User: The target is the crossover junction endodeoxyribonuclease RusA from Legionella pneumophila.

Target sequence: MDILRFQLPYPPSINHYYKRTPNGLALSKKGIQYRHDAFYLLHKHRNHCKDKRLAVTINLFPPDKRRRDIDNILKCLLDSMQHAGVYDDDNQIDMLTIIRRHVVKDGSVAVWISECSSSE

Starting minibinder: GRVTLVARLFRDDDGEVFLDYLSMDGAADLDPVSGAVPGASELTPELARAVAAQIARKLRLRSEPRISEEEFRGKPLIEIVFEED

Expert: All structures and binding effects here are computed predictions, not measurements.

User: What happens with methionine in place of the binder's Phe10, tryptophan in place of Phe18 and isoleucine in place of Leu22?

Expert: Phe10 rests against the target's His36, Phe39 and Tyr40, and Phe18 against Phe39 and His43. Leu22 meets Ile32, Arg35 and His36, with a backbone hydrogen bond to Arg35. The mutant ranks far lower. Met10 loses His36 and Ile22 loses that bond, which may outweigh Trp18 reaching the target's Arg46.

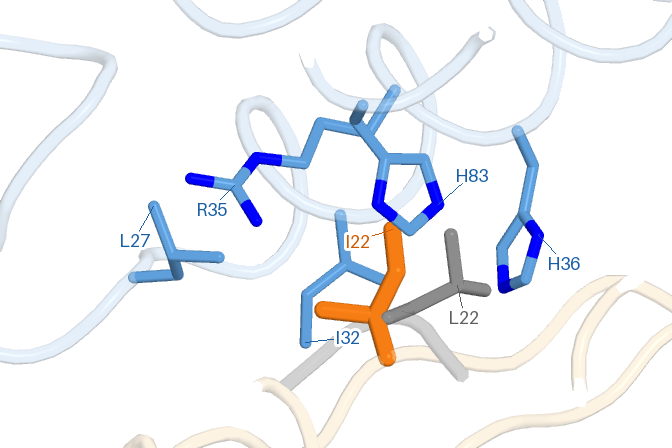
Isoleucine (orange) in place of Leu22 (gray), near target Ile32, Arg35 and His36 (blue). The close-ups each come from a single predicted structure, whose polar contacts are dashed; the text follows the consensus of the predictions, so the two can differ.

User: And asparagine in place of Arg2, with proline in place of Leu22?

Expert: Arg2 only grazes the target's Asn23, while Leu22 lies against its helix. The pair is predicted to diminish binding. Pro22 merely brushes the target's His36, and proline, lacking a backbone NH, probably suits this strand poorly.

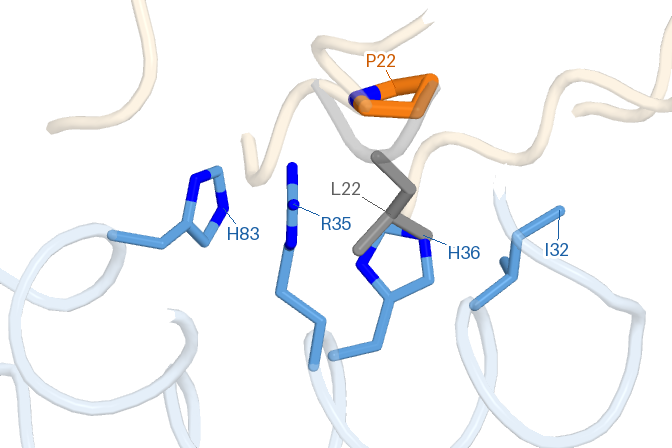
Proline in place of Leu22, near target Ile32, Arg35 and His36.

User: What about valine in place of both Leu19 and Leu22?

Expert: Leu19 has no lasting target contact, unlike Leu22. This mutant ranks higher and becomes the parent. Val22 keeps leucine's contacts and backbone bond, and Val19 skims the target's Phe39. Valine favors strands, so either mutation may steady this one.

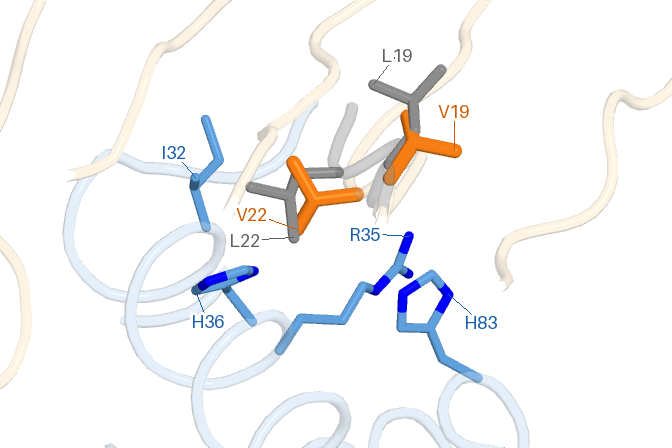
Valine in place of Leu19 and Leu22, with target Ile32, Arg35 and His36.

User: Phenylalanine in place of Tyr21, and arginine in place of Ser34?

Expert: Tyr21 grazes the target's His83, and Ser34, in a loop, touches its Phe39. Together they are predicted to diminish binding. Arg34 finds no steady partner, while Phe18 loses the target's Phe39 and Val22 its His36, suggesting a looser fit.

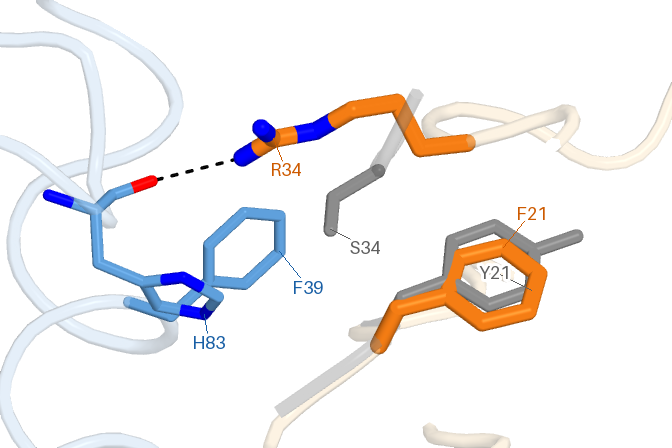
Arginine in place of Ser34 and phenylalanine in place of Tyr21, near target Phe39 and His83.

User: Glutamine in place of Arg11, and phenylalanine in place of Ser34?

Expert: Arg11 brushes the target's Tyr40, and Ser34 sits against Phe39. The mutant ranks much lower. It cannot be placed reliably on the target, so contacts offer no explanation.

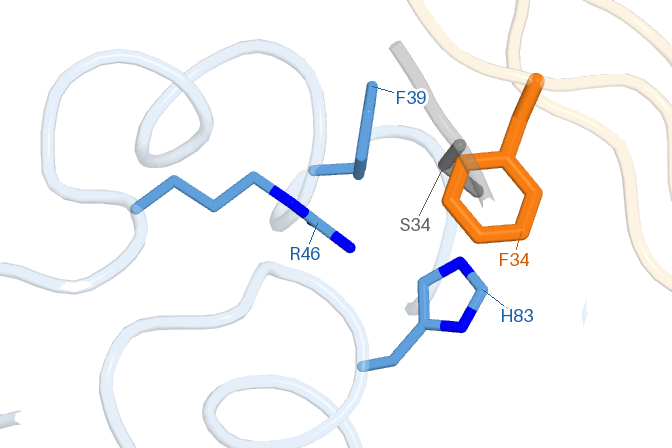
Phenylalanine in place of Ser34, near target Phe39, Arg46 and His83.

User: How about aspartate in place of both Phe18 and Lys75?

Expert: Phe18 covers the target's Phe39 and His43, and Lys75 hydrogen-bonds to Tyr40. Predicted binding diminishes sharply. The binding mode is uncertain, though trading a ring for a small charged group beside aromatic residues is plausibly costly.

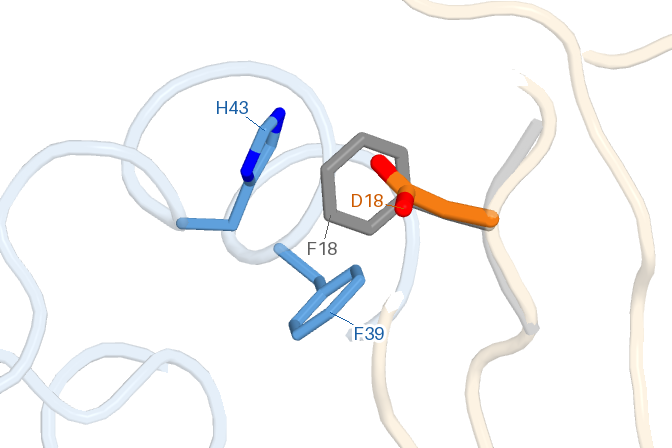
Aspartate in place of Phe18, laid onto the parent's pose, near target Phe39 and His43.

User: Glutamate in place of Met24, with arginine in place of Ser34?

Expert: Met24, in a loop, has no steady contact, and Ser34 touches the target's Phe39. The combination is predicted to boost binding and is carried forward. Glu24 forms a salt bridge with the target's Lys19, contacts Ala26 and pairs backbones with Leu27. Arg34 hydrogen-bonds to the target's His83, and Arg8 gains a salt bridge with Asp37. Since arginine found no partner earlier, its value seems to depend on the accompanying mutation.

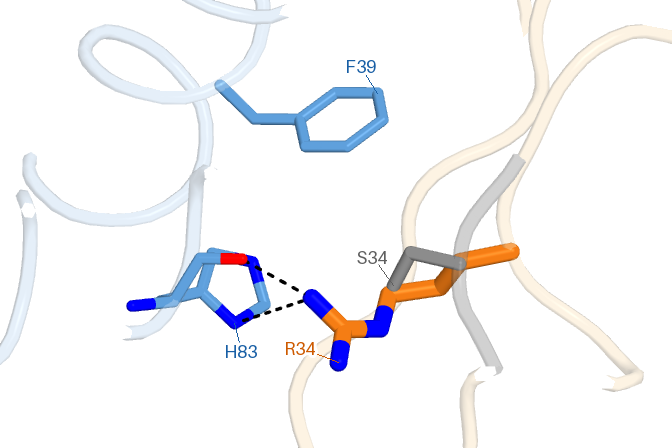
Arginine in place of Ser34, near target Phe39 and His83.

User: Tryptophan in place of both Asp13 and Phe72?

Expert: Asp13 grazes the target's Lys44, and Phe72 lies across Asp37, Tyr40 and Leu41. This ranks far below the parent. Both tryptophans make contacts, Trp72 even hydrogen-bonding to the target's Asp37, but positions 72 and 73 lose Leu41. The larger rings may shift the fit.

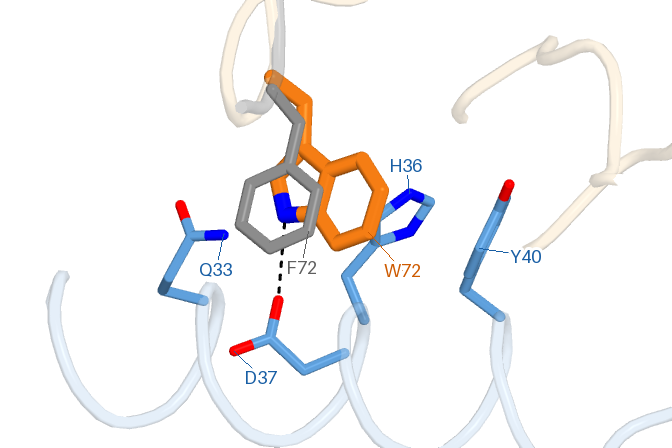
Tryptophan in place of Phe72, with the parent laid onto the new pose, near target His36, Asp37 and Tyr40.

User: Leucine in place of Val6, tyrosine in place of Ala7 and leucine in place of Glu24?

Expert: Val6 touches the target's Ile32 and has a backbone bond to His36, which Ala7 skims. Glu24 holds the target's Lys19. The ranking falls steeply. No dependable complex emerges, and losing the salt bridge is only one possible cause.

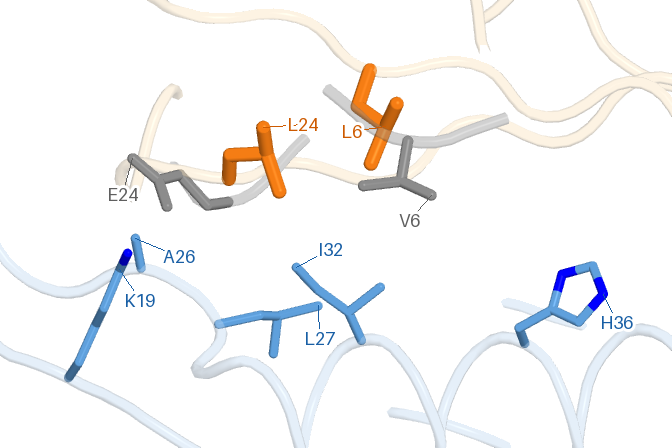
Leucine in place of Glu24 and Val6, near target Lys19, Leu27, Ile32 and His36.

User: Glutamine in place of Arg8, proline in place of Asp13 and tryptophan in place of Phe18?

Expert: Arg8 lies against the target's His36 and pairs with Asp37, Asp13 grazes Lys44, and Phe18 touches His43. These mutations are predicted to diminish binding greatly. Gln8 hydrogen-bonds to His36 but gives up the salt bridge, and Val6 and Asp20 lose their bonds to that histidine. New contacts from Pro13 and Trp18 apparently cannot compensate.

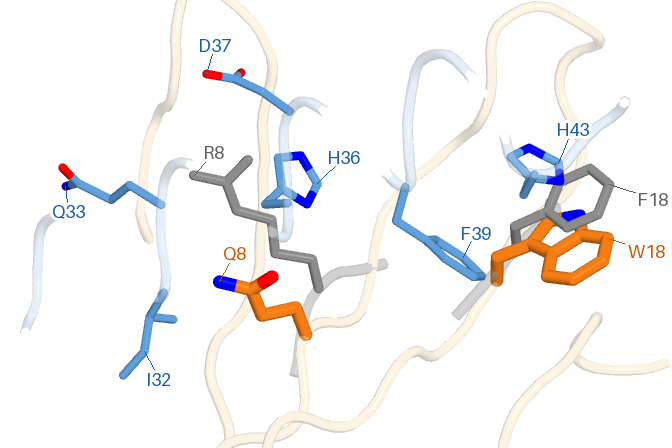
Glutamine in place of Arg8 and tryptophan in place of Phe18, near target His36, Asp37, Phe39 and His43.

User: Glutamine in place of Arg8, alanine in place of Glu24 and phenylalanine in place of Arg34?

Expert: The originals engage the target's Asp37, Lys19 and His83, respectively. The mutant ranks far lower. Its placement is unresolved, perhaps because several polar anchors disappear together.

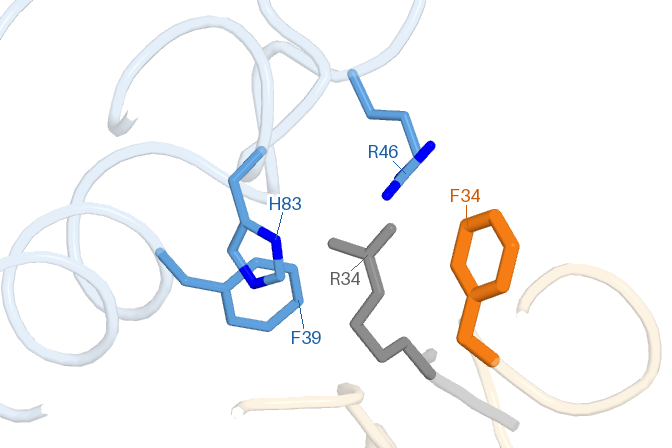
Phenylalanine in place of Arg34, near target Phe39, Arg46 and His83.

User: Glutamine in place of Asp12, and aspartate in place of Ser23?

Expert: Asp12 hydrogen-bonds to the target's His43, and Ser23 brushes Leu27. Predicted binding is greatly diminished. Gln12 keeps His43 and adds a bond to the target's Tyr40 backbone, but Asp14 loses its salt bridge with Lys44, and Glu24 slips off Ala26. Those indirect losses may be responsible.

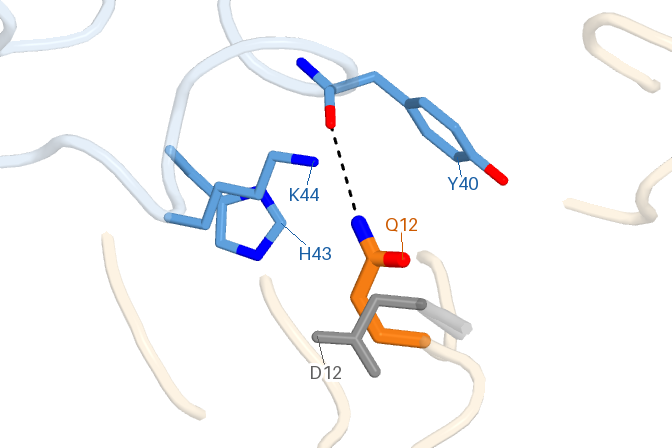
Glutamine in place of Asp12, near target Tyr40, His43 and Lys44.

User: Tyrosine in place of Phe18, phenylalanine in place of Tyr21 and isoleucine in place of Leu77?

Expert: Phe18 touches the target's His43, Tyr21 skims His36 and His83, and Leu77 has no stable contact. The mutant ranks higher and takes over as parent. The rings keep their contacts, while Ile77 reaches the target's Tyr40 and Val6 settles against His36. Added packing may explain the gain, though no mutation is tested alone.

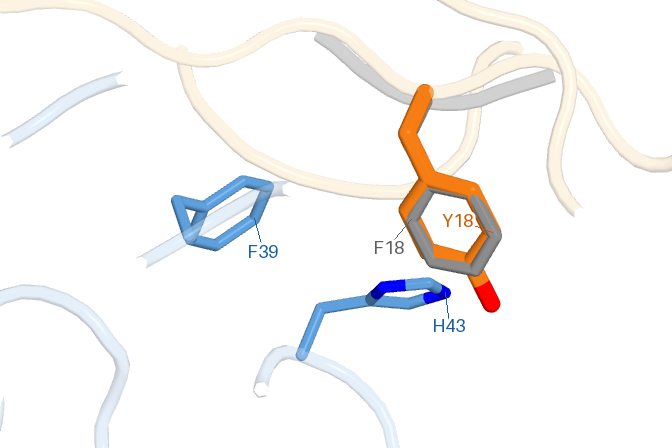
Tyrosine in place of Phe18, near target Phe39 and His43.

User: Isoleucine in place of Glu24, tryptophan in place of Arg34 and histidine in place of Arg73?

Expert: Glu24 pairs with the target's Lys19, Arg34 meets Phe39 and His83 near the like-charged Arg46, and Arg73 touches Leu41. The set is predicted to diminish binding severely. No trustworthy arrangement is found, as with the other mutants that remove Glu24.

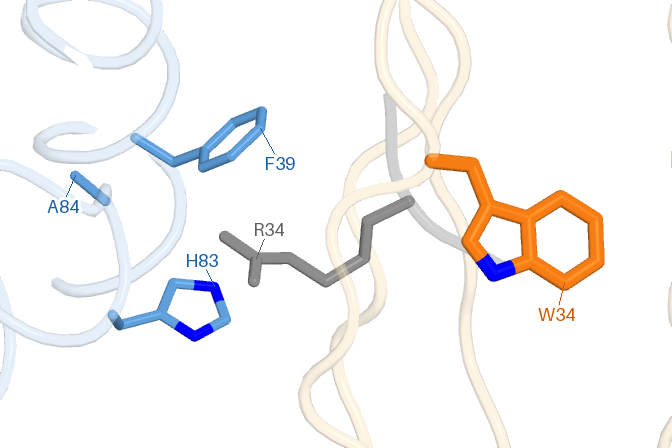
Tryptophan in place of Arg34, near target Phe39, His83 and Ala84.

User: Lysine in place of both Arg8 and Arg11, with glycine in place of Phe10?

Expert: Arg8 pairs with the target's Asp37, Arg11 grazes Tyr40, and Phe10 spans Phe39, Tyr40 and His43. This ranks much lower. Lys8 misses the salt bridge despite its charge, and Gly10 makes no steady contact, probably leaving a gap amid the aromatic rings.

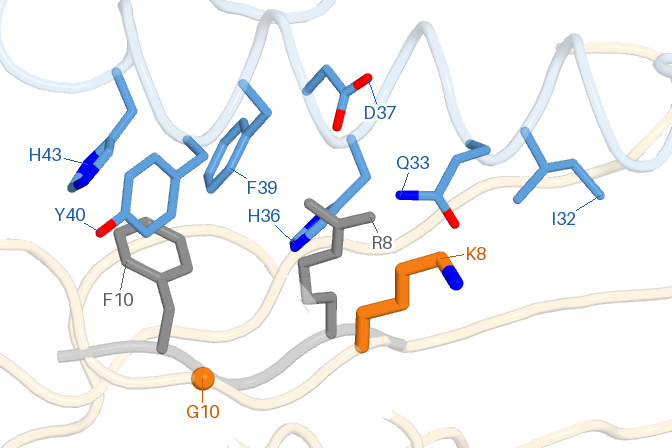
Lysine in place of Arg8 and glycine in place of Phe10, near target Asp37, Phe39, Tyr40 and His43.

User: Lysine in place of Arg73, and tyrosine in place of Lys75?

Expert: Arg73 rests on the target's Leu41, and Lys75 now just brushes Tyr40. The ranking drops far below the parent's. The complex is too uncertain to show why.

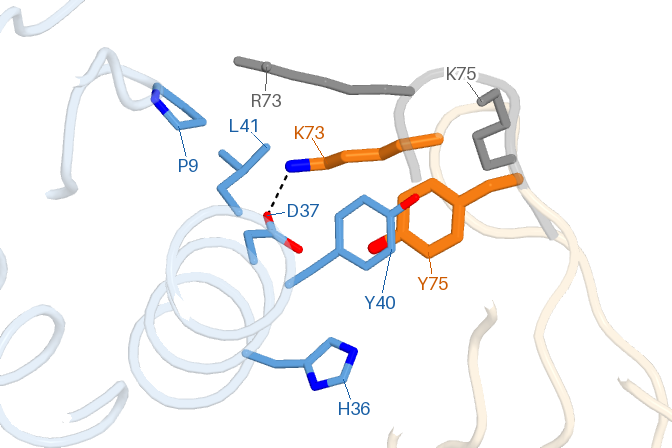
Lysine in place of Arg73 and tyrosine in place of Lys75, near target Tyr40 and Leu41.

User: Which design ranks highest overall?

Expert: The one carrying Tyr18, Val19, Phe21, Val22, Glu24, Arg34 and Ile77. It ranks far above the start, with a confidently predicted interface.

Its sequence: GRVTLVARLFRDDDGEVYVDFVSEDGAADLDPVRGAVPGASELTPELARAVAAQIARKLRLRSEPRISEEEFRGKPIIEIVFEED

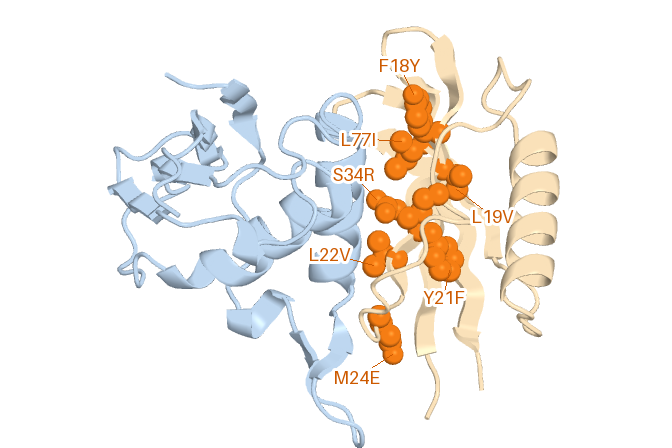
The final complex, with the target pale blue, the binder pale orange and mutated side chains as orange spheres.

User: What does this target want from a binder?

Expert: The predictions favor a sheet laid against the target's helix from Ile32 to Leu41. Compact valines at binder positions 6 and 22 cover the target's Ile32 and His36. Phe10, Tyr18, Phe72 and Ile77 supply nonpolar surface for its Phe39, Tyr40, Leu41 and His43.

Polar partners complete the fit. Binder Arg8 pairs with target Asp37, Glu24 with Lys19, Asp12 and Asp14 with Lys44, and Asp31 with Arg46. Binder Asp20 hydrogen-bonds to His36 and His83, and Arg34 to the His83 backbone.

Since mutations come in groups, individual blame is tentative. Still, the predictions favor keeping Arg8, Phe10, Asp12, Glu24 and Arg73, and avoiding proline at 22, aspartate at 18, large rings at 34 and tryptophan at 18 or 72.